Student: The binder covers a surface of strand, helix and loop on a recombinase family protein from Actinomycetota.

The target sequence is: MKPLMYGYVRVADEAQDDEINQTEGALRSFADTEGYCYATTFYEHQSGSHAAFEELTEELQRADAHYVVVLSLDHVSRHPLLRSHMLRRLEAHANALVLTVEP

The starting minibinder, 91 residues long, is: MTVPVESDNPRLRFIAELEPAGRSSDGRPAYYVRVLDVFRDGERIATVRLNMYVRNRDPDPRVESFRGSFSLNLPVEGEIVRVDAEDVRVN

The predicted pose of the binder on its target:
Amino acid sequence: MKPLMYGYVRVADEAQDDEINQTEGALRSFADTEGYCYATTFYEHQSGSHAAFEELTEELQRADAHYVVVLSLDHVSRHPLLRSHMLRRLEAHANALVLTVEP
Amino acid sequence: MTVPVESDNPRLRFIAELEPAGRSSDGRPAYYVRVLDVFRDGERIATVRLNMYVRNRDPDPRVESFRGSFSLNLPVEGEIVRVDAEDVRVN
């Protein structure tokens, strides 16, 4: 059985729907290529917010899922200290890892 | 706002709670699916909090009525259920 993988997309203020769709498409393709069952995408629309990331953490716990894919770590946060905190919190509470499509 | 949704498992029914998400780039309303309630034989067996973006899929941007779609693979009671809502209507 393929492990579940959830996507997380931070939507930039000026992002167009085509850009958002292309980003989600890249996450789904990564999951398919790497042998994951893609569950769904969580979208963070508000600048500076991580509320959707917290909801994702809760969904991972409910689902007993352990994999998140983002396009790059900037989607988690552009602030290195906050990013590190968010990733460690995800590991501690959901036993989950963030994978990136872009190096 | 709530809408019924069906899945590939005919014994399951879903009710999705939608929240307005402003307008998509084509100027038409968009929504988040915030909650998905799962029913089997009339009983609620799961409530799932989500954050899925749904935009109008009608190809004619001049059509004012919302006609959206969404899909996901959802774990319910140890099984993965495919949910595929192709004709989601909003008033």

How do they meet?

Tutor: The binder forms backbone hydrogen bonds with the target's Ala39 and Tyr43, and reaches helical residues such as Asp17, Glu55 and Arg62. All structures and outcomes here are computed predictions, untested by experiment. Each step mutates the binder and is compared with the incumbent, the best design so far.

Student: V48Y changes a strand valine that rests against the target's Arg62. Does the binder then bind more or less avidly?

Tutor: Far less avidly, the prediction says. No reliable pose emerges, so I can only infer that the ring is too bulky here.

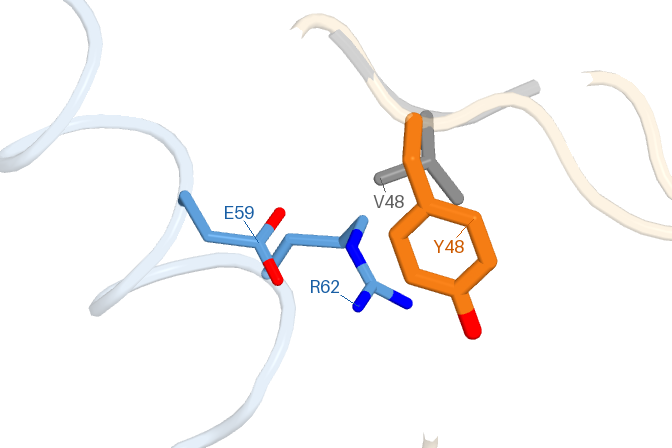
V48Y overlaid on the earlier pose, with the old side chain gray, the new one orange, and target Glu59 and Arg62 blue. Here and below, any dashes link polar atoms that lie close in one sampled model; the discussion ignores those that don't recur across predictions.

Student: Binder Asn73, on a strand, touches target Cys37, hydrogen-bonds to the backbone of Tyr38 and pairs backbones with Ala39. Verdict on N73L?

Tutor: Detrimental, as modelled, and the binder's placement becomes uncertain. Leucine is similar in size, but lacks the amide that probably secures this contact.

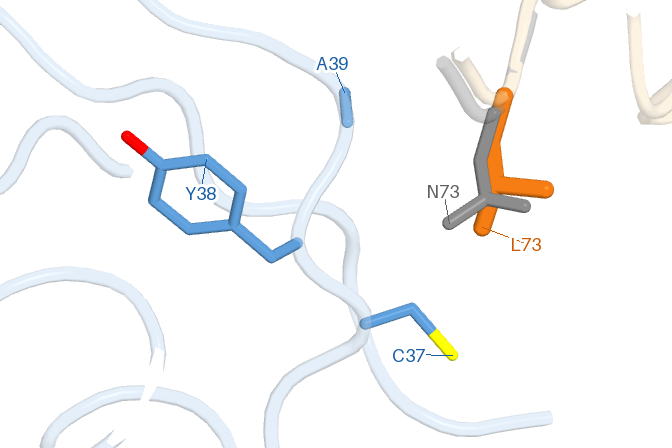
N73L beside target Cys37, Tyr38 and Ala39.

Student: The binder's strand residue Tyr32 lies against target His45 and hydrogen-bonds to it. Is Y32F an improvement over the incumbent?

Tutor: No, it's predicted to be on par, so tyrosine stays. Phenylalanine keeps the packing without the hydrogen bond, suggesting that the hydroxyl adds little in this design.

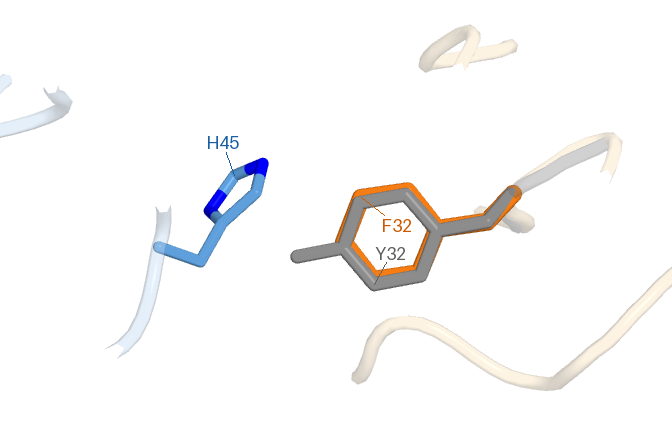
Y32F next to target His45.

Student: Back at Asn73, which holds target Cys37 through Ala39, is binding gained or reduced with N73Y?

Tutor: Sharply reduced, by prediction, with no dependable pose. The amide is gone, and the large ring may also crowd the target's backbone.

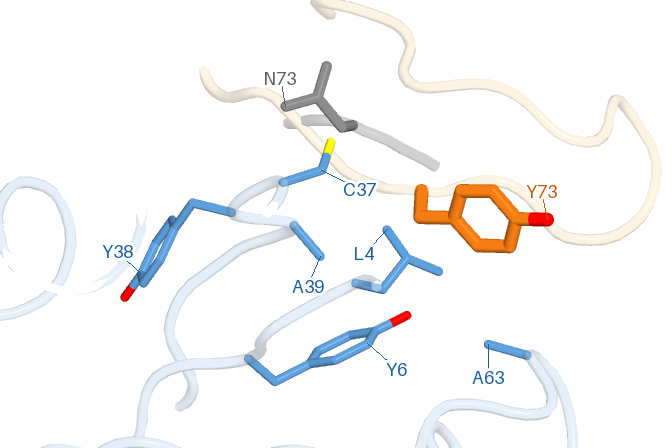
N73Y overlaid on the earlier pose, near target Leu4, Cys37, Tyr38 and Ala39.

Student: L50R replaces a strand leucine nestled against target Phe42. Does the binder hold on more or less avidly?

Tutor: Much less avidly, it seems from the model. The complex is unresolved, but putting a charge into a hydrophobic contact is a plausible cause.

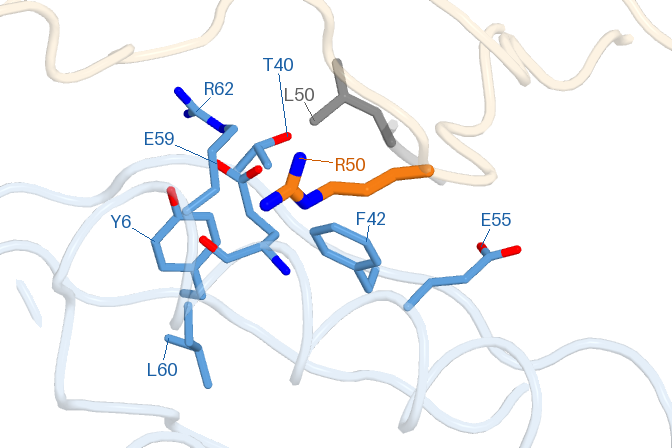
L50R overlaid on the earlier pose, among target Phe42, Glu55, Glu59 and Leu60.

Student: What is the verdict on V48M, again at the valine touching target Arg62?

Tutor: Detrimental in the prediction. Methionine still meets Arg62, while binder Ser25 loses contact with target Gln16. Since tyrosine also fares poorly, the position may need a compact side chain.

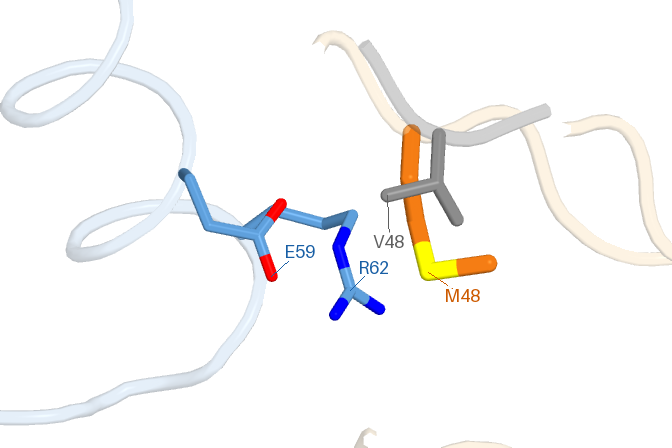
V48M with target Glu59 and Arg62.

Student: The binder's loop residue Asn51 touches target Phe42 and Ala52, and bonds to the backbone of Tyr43 through both backbone and side chain. Is N51L an improvement?

Tutor: No, it's a large predicted setback, leaving no trustworthy pose. Perhaps this site needs a side chain capable of polar interactions.

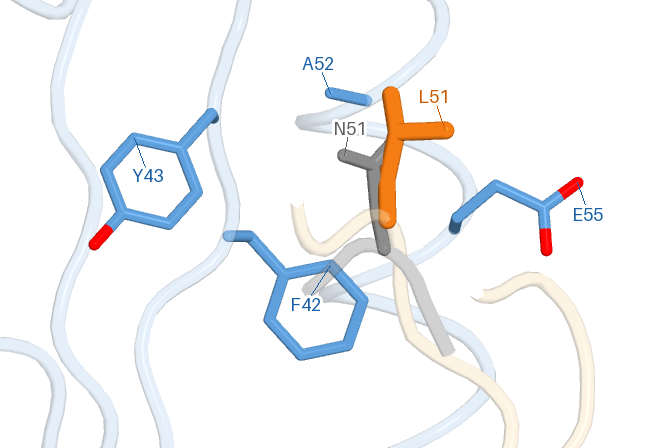
N51L amid target Phe42, Tyr43, Ala52 and Glu55.

Student: N73D keeps the shape of the asparagine bonded to the backbone of target Tyr38. Is binding gained or reduced?

Tutor: Computed binding is greatly reduced, and the arrangement is uncertain. Aspartate adds a negative charge and cannot donate a side-chain hydrogen bond, and either could matter.

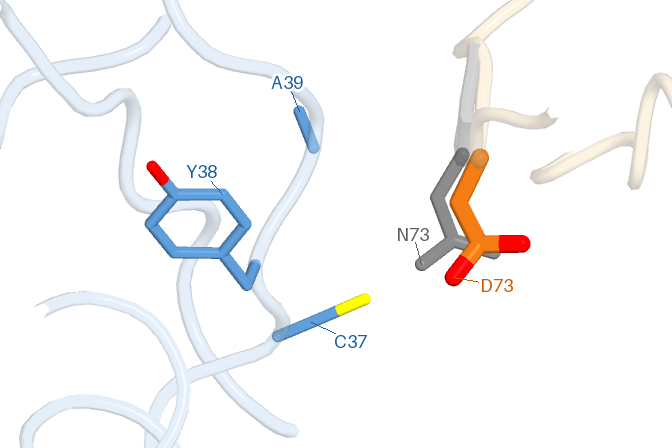
N73D facing target Cys37, Tyr38 and Ala39.

Student: And after N73H, at that same contact with target Cys37 through Ala39, is binding more or less avid?

Tutor: Less avid, the model suggests, again without a settled pose. Histidine can donate a hydrogen bond, so asparagine's precise geometry probably counts too.

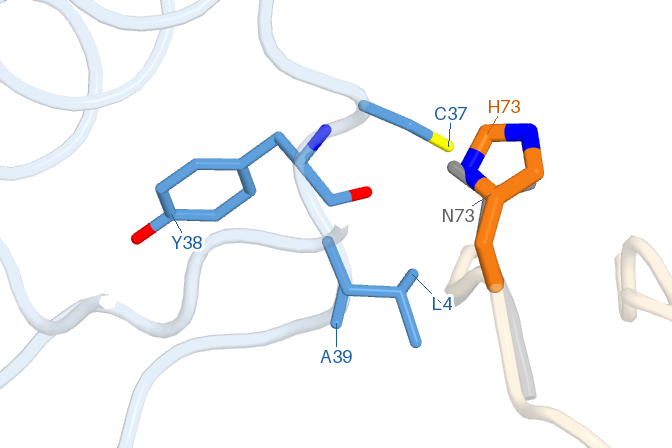
N73H near target Leu4, Cys37, Tyr38 and Ala39.

Student: The binder's strand residue Leu74 only grazes target Glu59 and Arg62. Verdict on L74Y?

Tutor: Strongly detrimental, as predicted, with no convincing placement. Such light contacts don't explain the loss, though a ring might disturb the strand carrying binder Asn73.

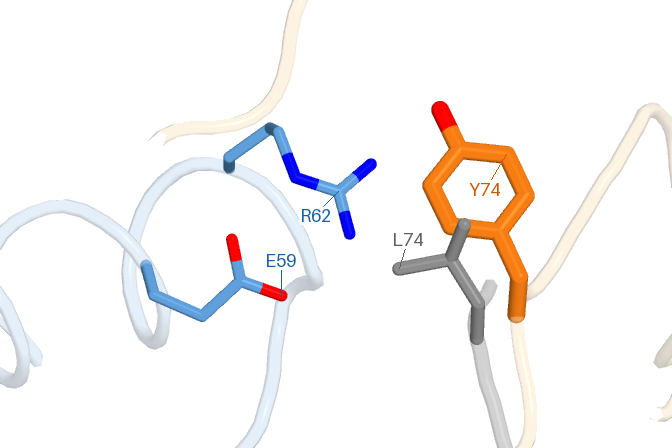
L74Y overlaid on the earlier pose, by target Glu59 and Arg62.

Student: Binder Arg49, also on a strand, brushes target Phe42, Glu55 and Glu59. Does R49M improve on the incumbent?

Tutor: No, predicted binding falls a long way, and no clear pose remains. Arginine may be attracting those glutamates even without a steady salt bridge.

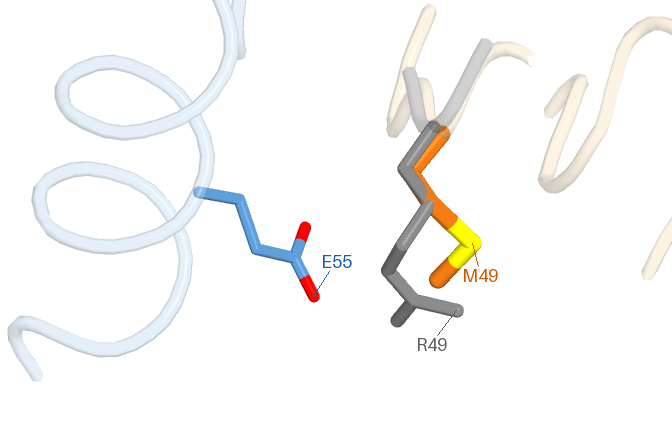
R49M overlaid on the earlier pose, with target Glu55.

Student: S24D alters a strand serine that scarcely reaches target Asp17. Is binding gained or reduced?

Tutor: Neither; it's unchanged in the model, and serine stays. The new aspartate sits near the like charge of Asp17, apparently at little cost.

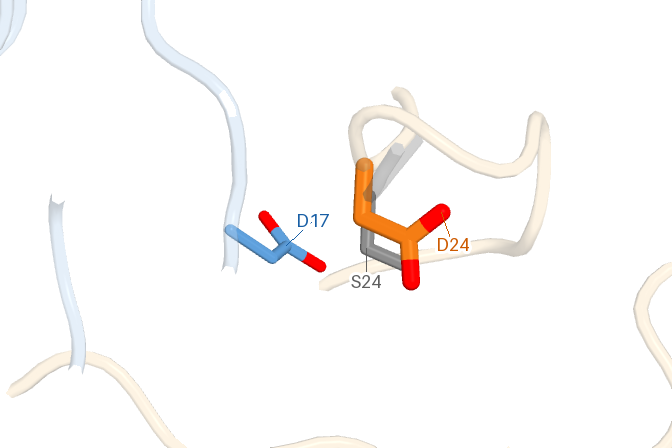
S24D alongside target Asp17.

Student: R49L returns to the arginine skimming target Phe42, Glu55 and Glu59. Does this variant bind more or less avidly?

Tutor: Less avidly, by prediction. Leucine makes only glancing contact with target Phe42, Glu58 and Glu59. Both uncharged replacements lose ground, which supports a role for positive charge opposite this acidic helix.

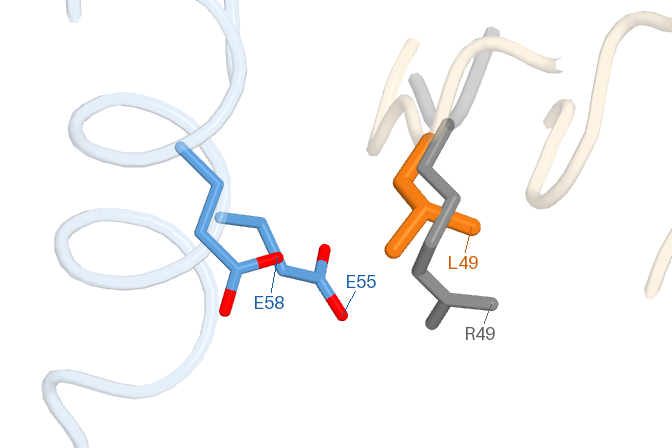
R49L with target Glu55 and Glu58.

Student: So the starting design is still the incumbent. Its strand residue Pro75 touches target Leu4 and Ala63, and its backbone hydrogen-bonds to Arg62. Verdict on P75V?

Tutor: Highly beneficial in the prediction, making this the new incumbent. Valine keeps the Arg62 bond and Ala63 contact but drops Leu4, so contacts alone don't explain the gain. Valine generally suits a strand better than proline, and may steady this one.

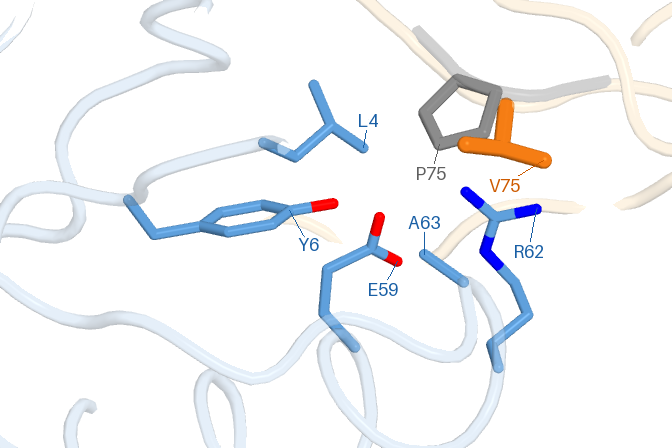
P75V among target Leu4, Arg62 and Ala63.

Student: The binder's strand residue Arg44 has no lasting contact with the target. Is adding R44L an improvement?

Tutor: No, it's computed to be on par, and isn't kept. Leucine doesn't engage the target either, which probably explains the indifference.

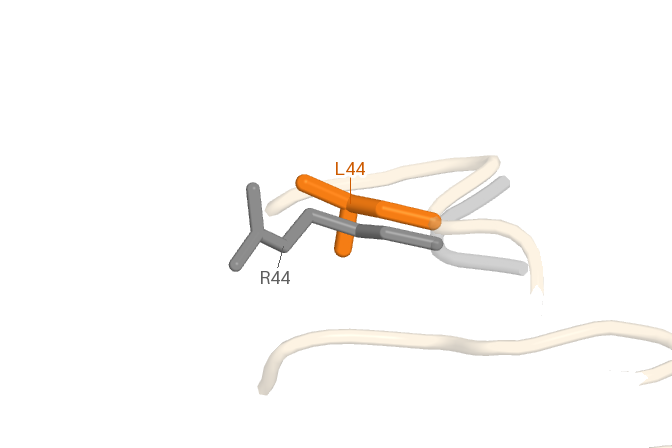
R44L, with no target residue near enough to draw.

Student: Binder Ala30, on another strand, also lacks a steady partner on the target. Is binding gained or reduced with A30R?

Tutor: Gained, according to the model, so A30R joins P75V. Arginine forms a salt bridge with target Asp17 and hydrogen-bonds to the backbone of Ala15, which likely accounts for the benefit. Elsewhere, binder Tyr53 picks up target Ile20, and binder Asp26 no longer sits close to Asp17. Hydrogen bonds from binder Ser25 to target Asp17 and from binder Arg55 to target Asn21 disappear.

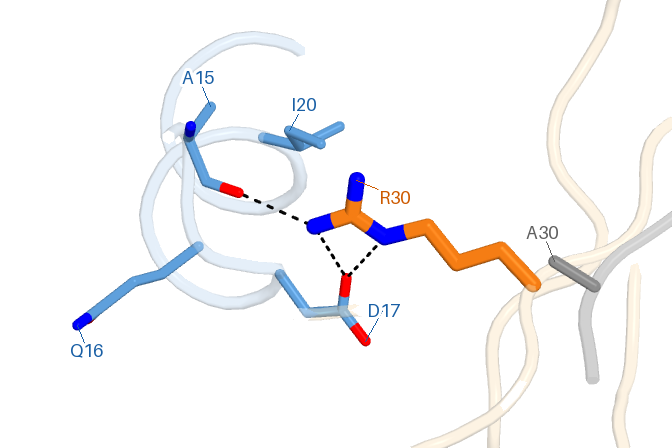
A30R beside target Ala15, Gln16, Asp17 and Ile20.

Student: R30I swaps that arginine, bonded to target Ala15 and Asp17, for isoleucine. Is binding more or less avid?

Tutor: Less avid, as modelled, so arginine stays. Isoleucine makes no stable target contact, suggesting that reach and polar bonding are what help here.

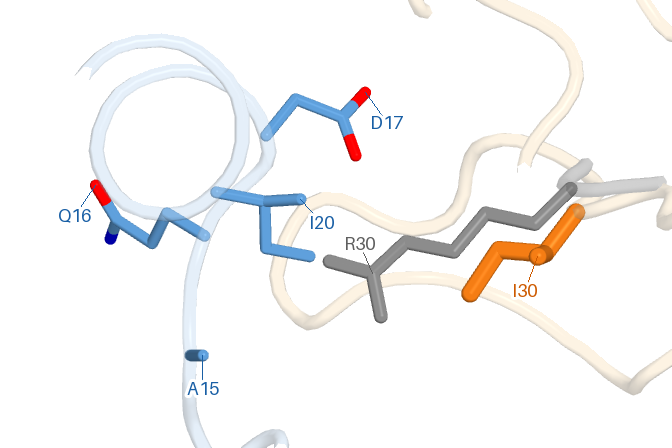
R30I near target Ala15, Gln16, Asp17 and Ile20.

Student: Verdict on L74F, at the leucine lightly touching target Glu59 and Arg62?

Tutor: Detrimental, the prediction says. Phenylalanine touches them just as faintly, and a new salt bridge from binder Arg55 to target Glu24 doesn't rescue it. As with tyrosine, the ring may fit poorly, though the contacts don't show why.

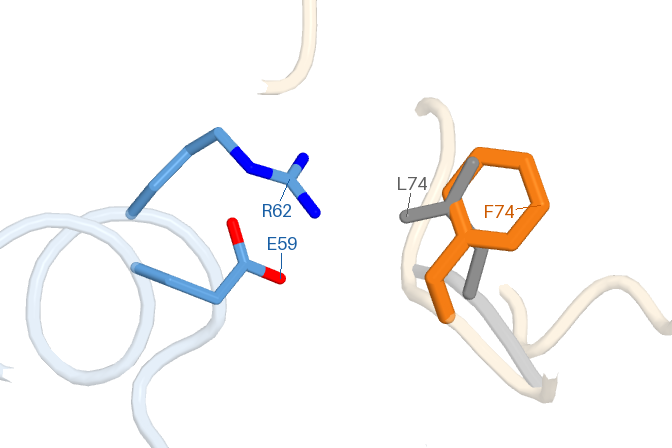
L74F by target Glu59 and Arg62.

Student: N51R changes the loop asparagine that meets target Phe42 and Ala52 and bonds to the backbone of Tyr43. Is this step an improvement over the incumbent?

Tutor: Yes, a predicted improvement, and it is kept. Arginine retains the backbone pairing with Tyr43 and the Ala52 contact. It gives up Phe42 and the side-chain bond to Tyr43, but lies along target Glu55 and forms a salt bridge with it. That may supply a polar anchor where leucine cannot. Binder Ser25 also gains packing and a hydrogen bond to the backbone at target Glu14, and binder Tyr32 bonds to the backbone of Tyr43.

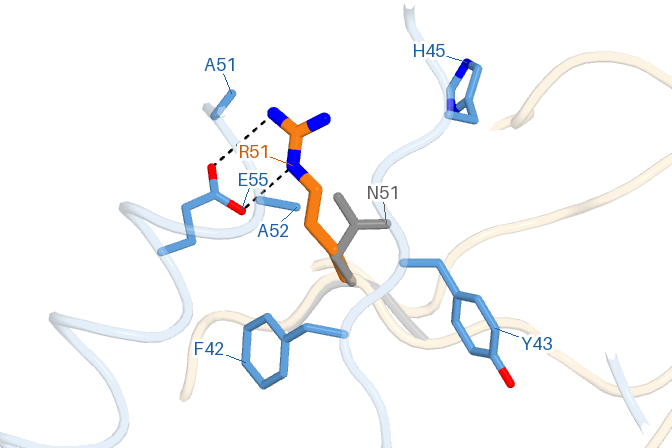
N51R amid target Phe42, Tyr43, Ala52 and Glu55.

Student: Which design comes out best overall?

Tutor: The one carrying A30R/N51R/P75V, predicted to bind far better than the start, with a confidently modelled interface.

Its sequence is: MTVPVESDNPRLRFIAELEPAGRSSDGRPRYYVRVLDVFRDGERIATVRLRMYVRNRDPDPRVESFRGSFSLNLVVEGEIVRVDAEDVRVN

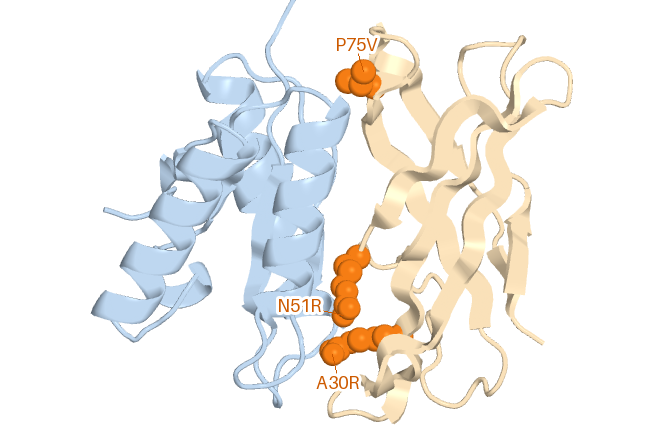
The final complex, with the target pale blue, the binder pale orange and the A30R/N51R/P75V side chains as orange spheres.

Student: What does this target want from a binder, then?

Tutor: The predictions favor backbone pairing with target Ala39 and Tyr43, supported by positive side chains that reach acidic residues. Binder Arg30 meets target Asp17, binder Arg34 and Arg51 meet target Glu55, and binder Arg49 is worth keeping nearby.

They also favor modest hydrophobic side chains on the binder's strands: Val48 against target Arg62, Leu50 against target Phe42 and Val75 against target Ala63. Binder position 73 prefers asparagine, with its bond to the backbone of target Tyr38, over every replacement tried. At position 32, either tyrosine or phenylalanine can cover target His45.

In the binder, they argue against larger residues at 48, aromatic rings at 74, arginine at 50 and proline at 75, and against trading the polar side chains at 30, 49, 51 or 73 for hydrophobic ones.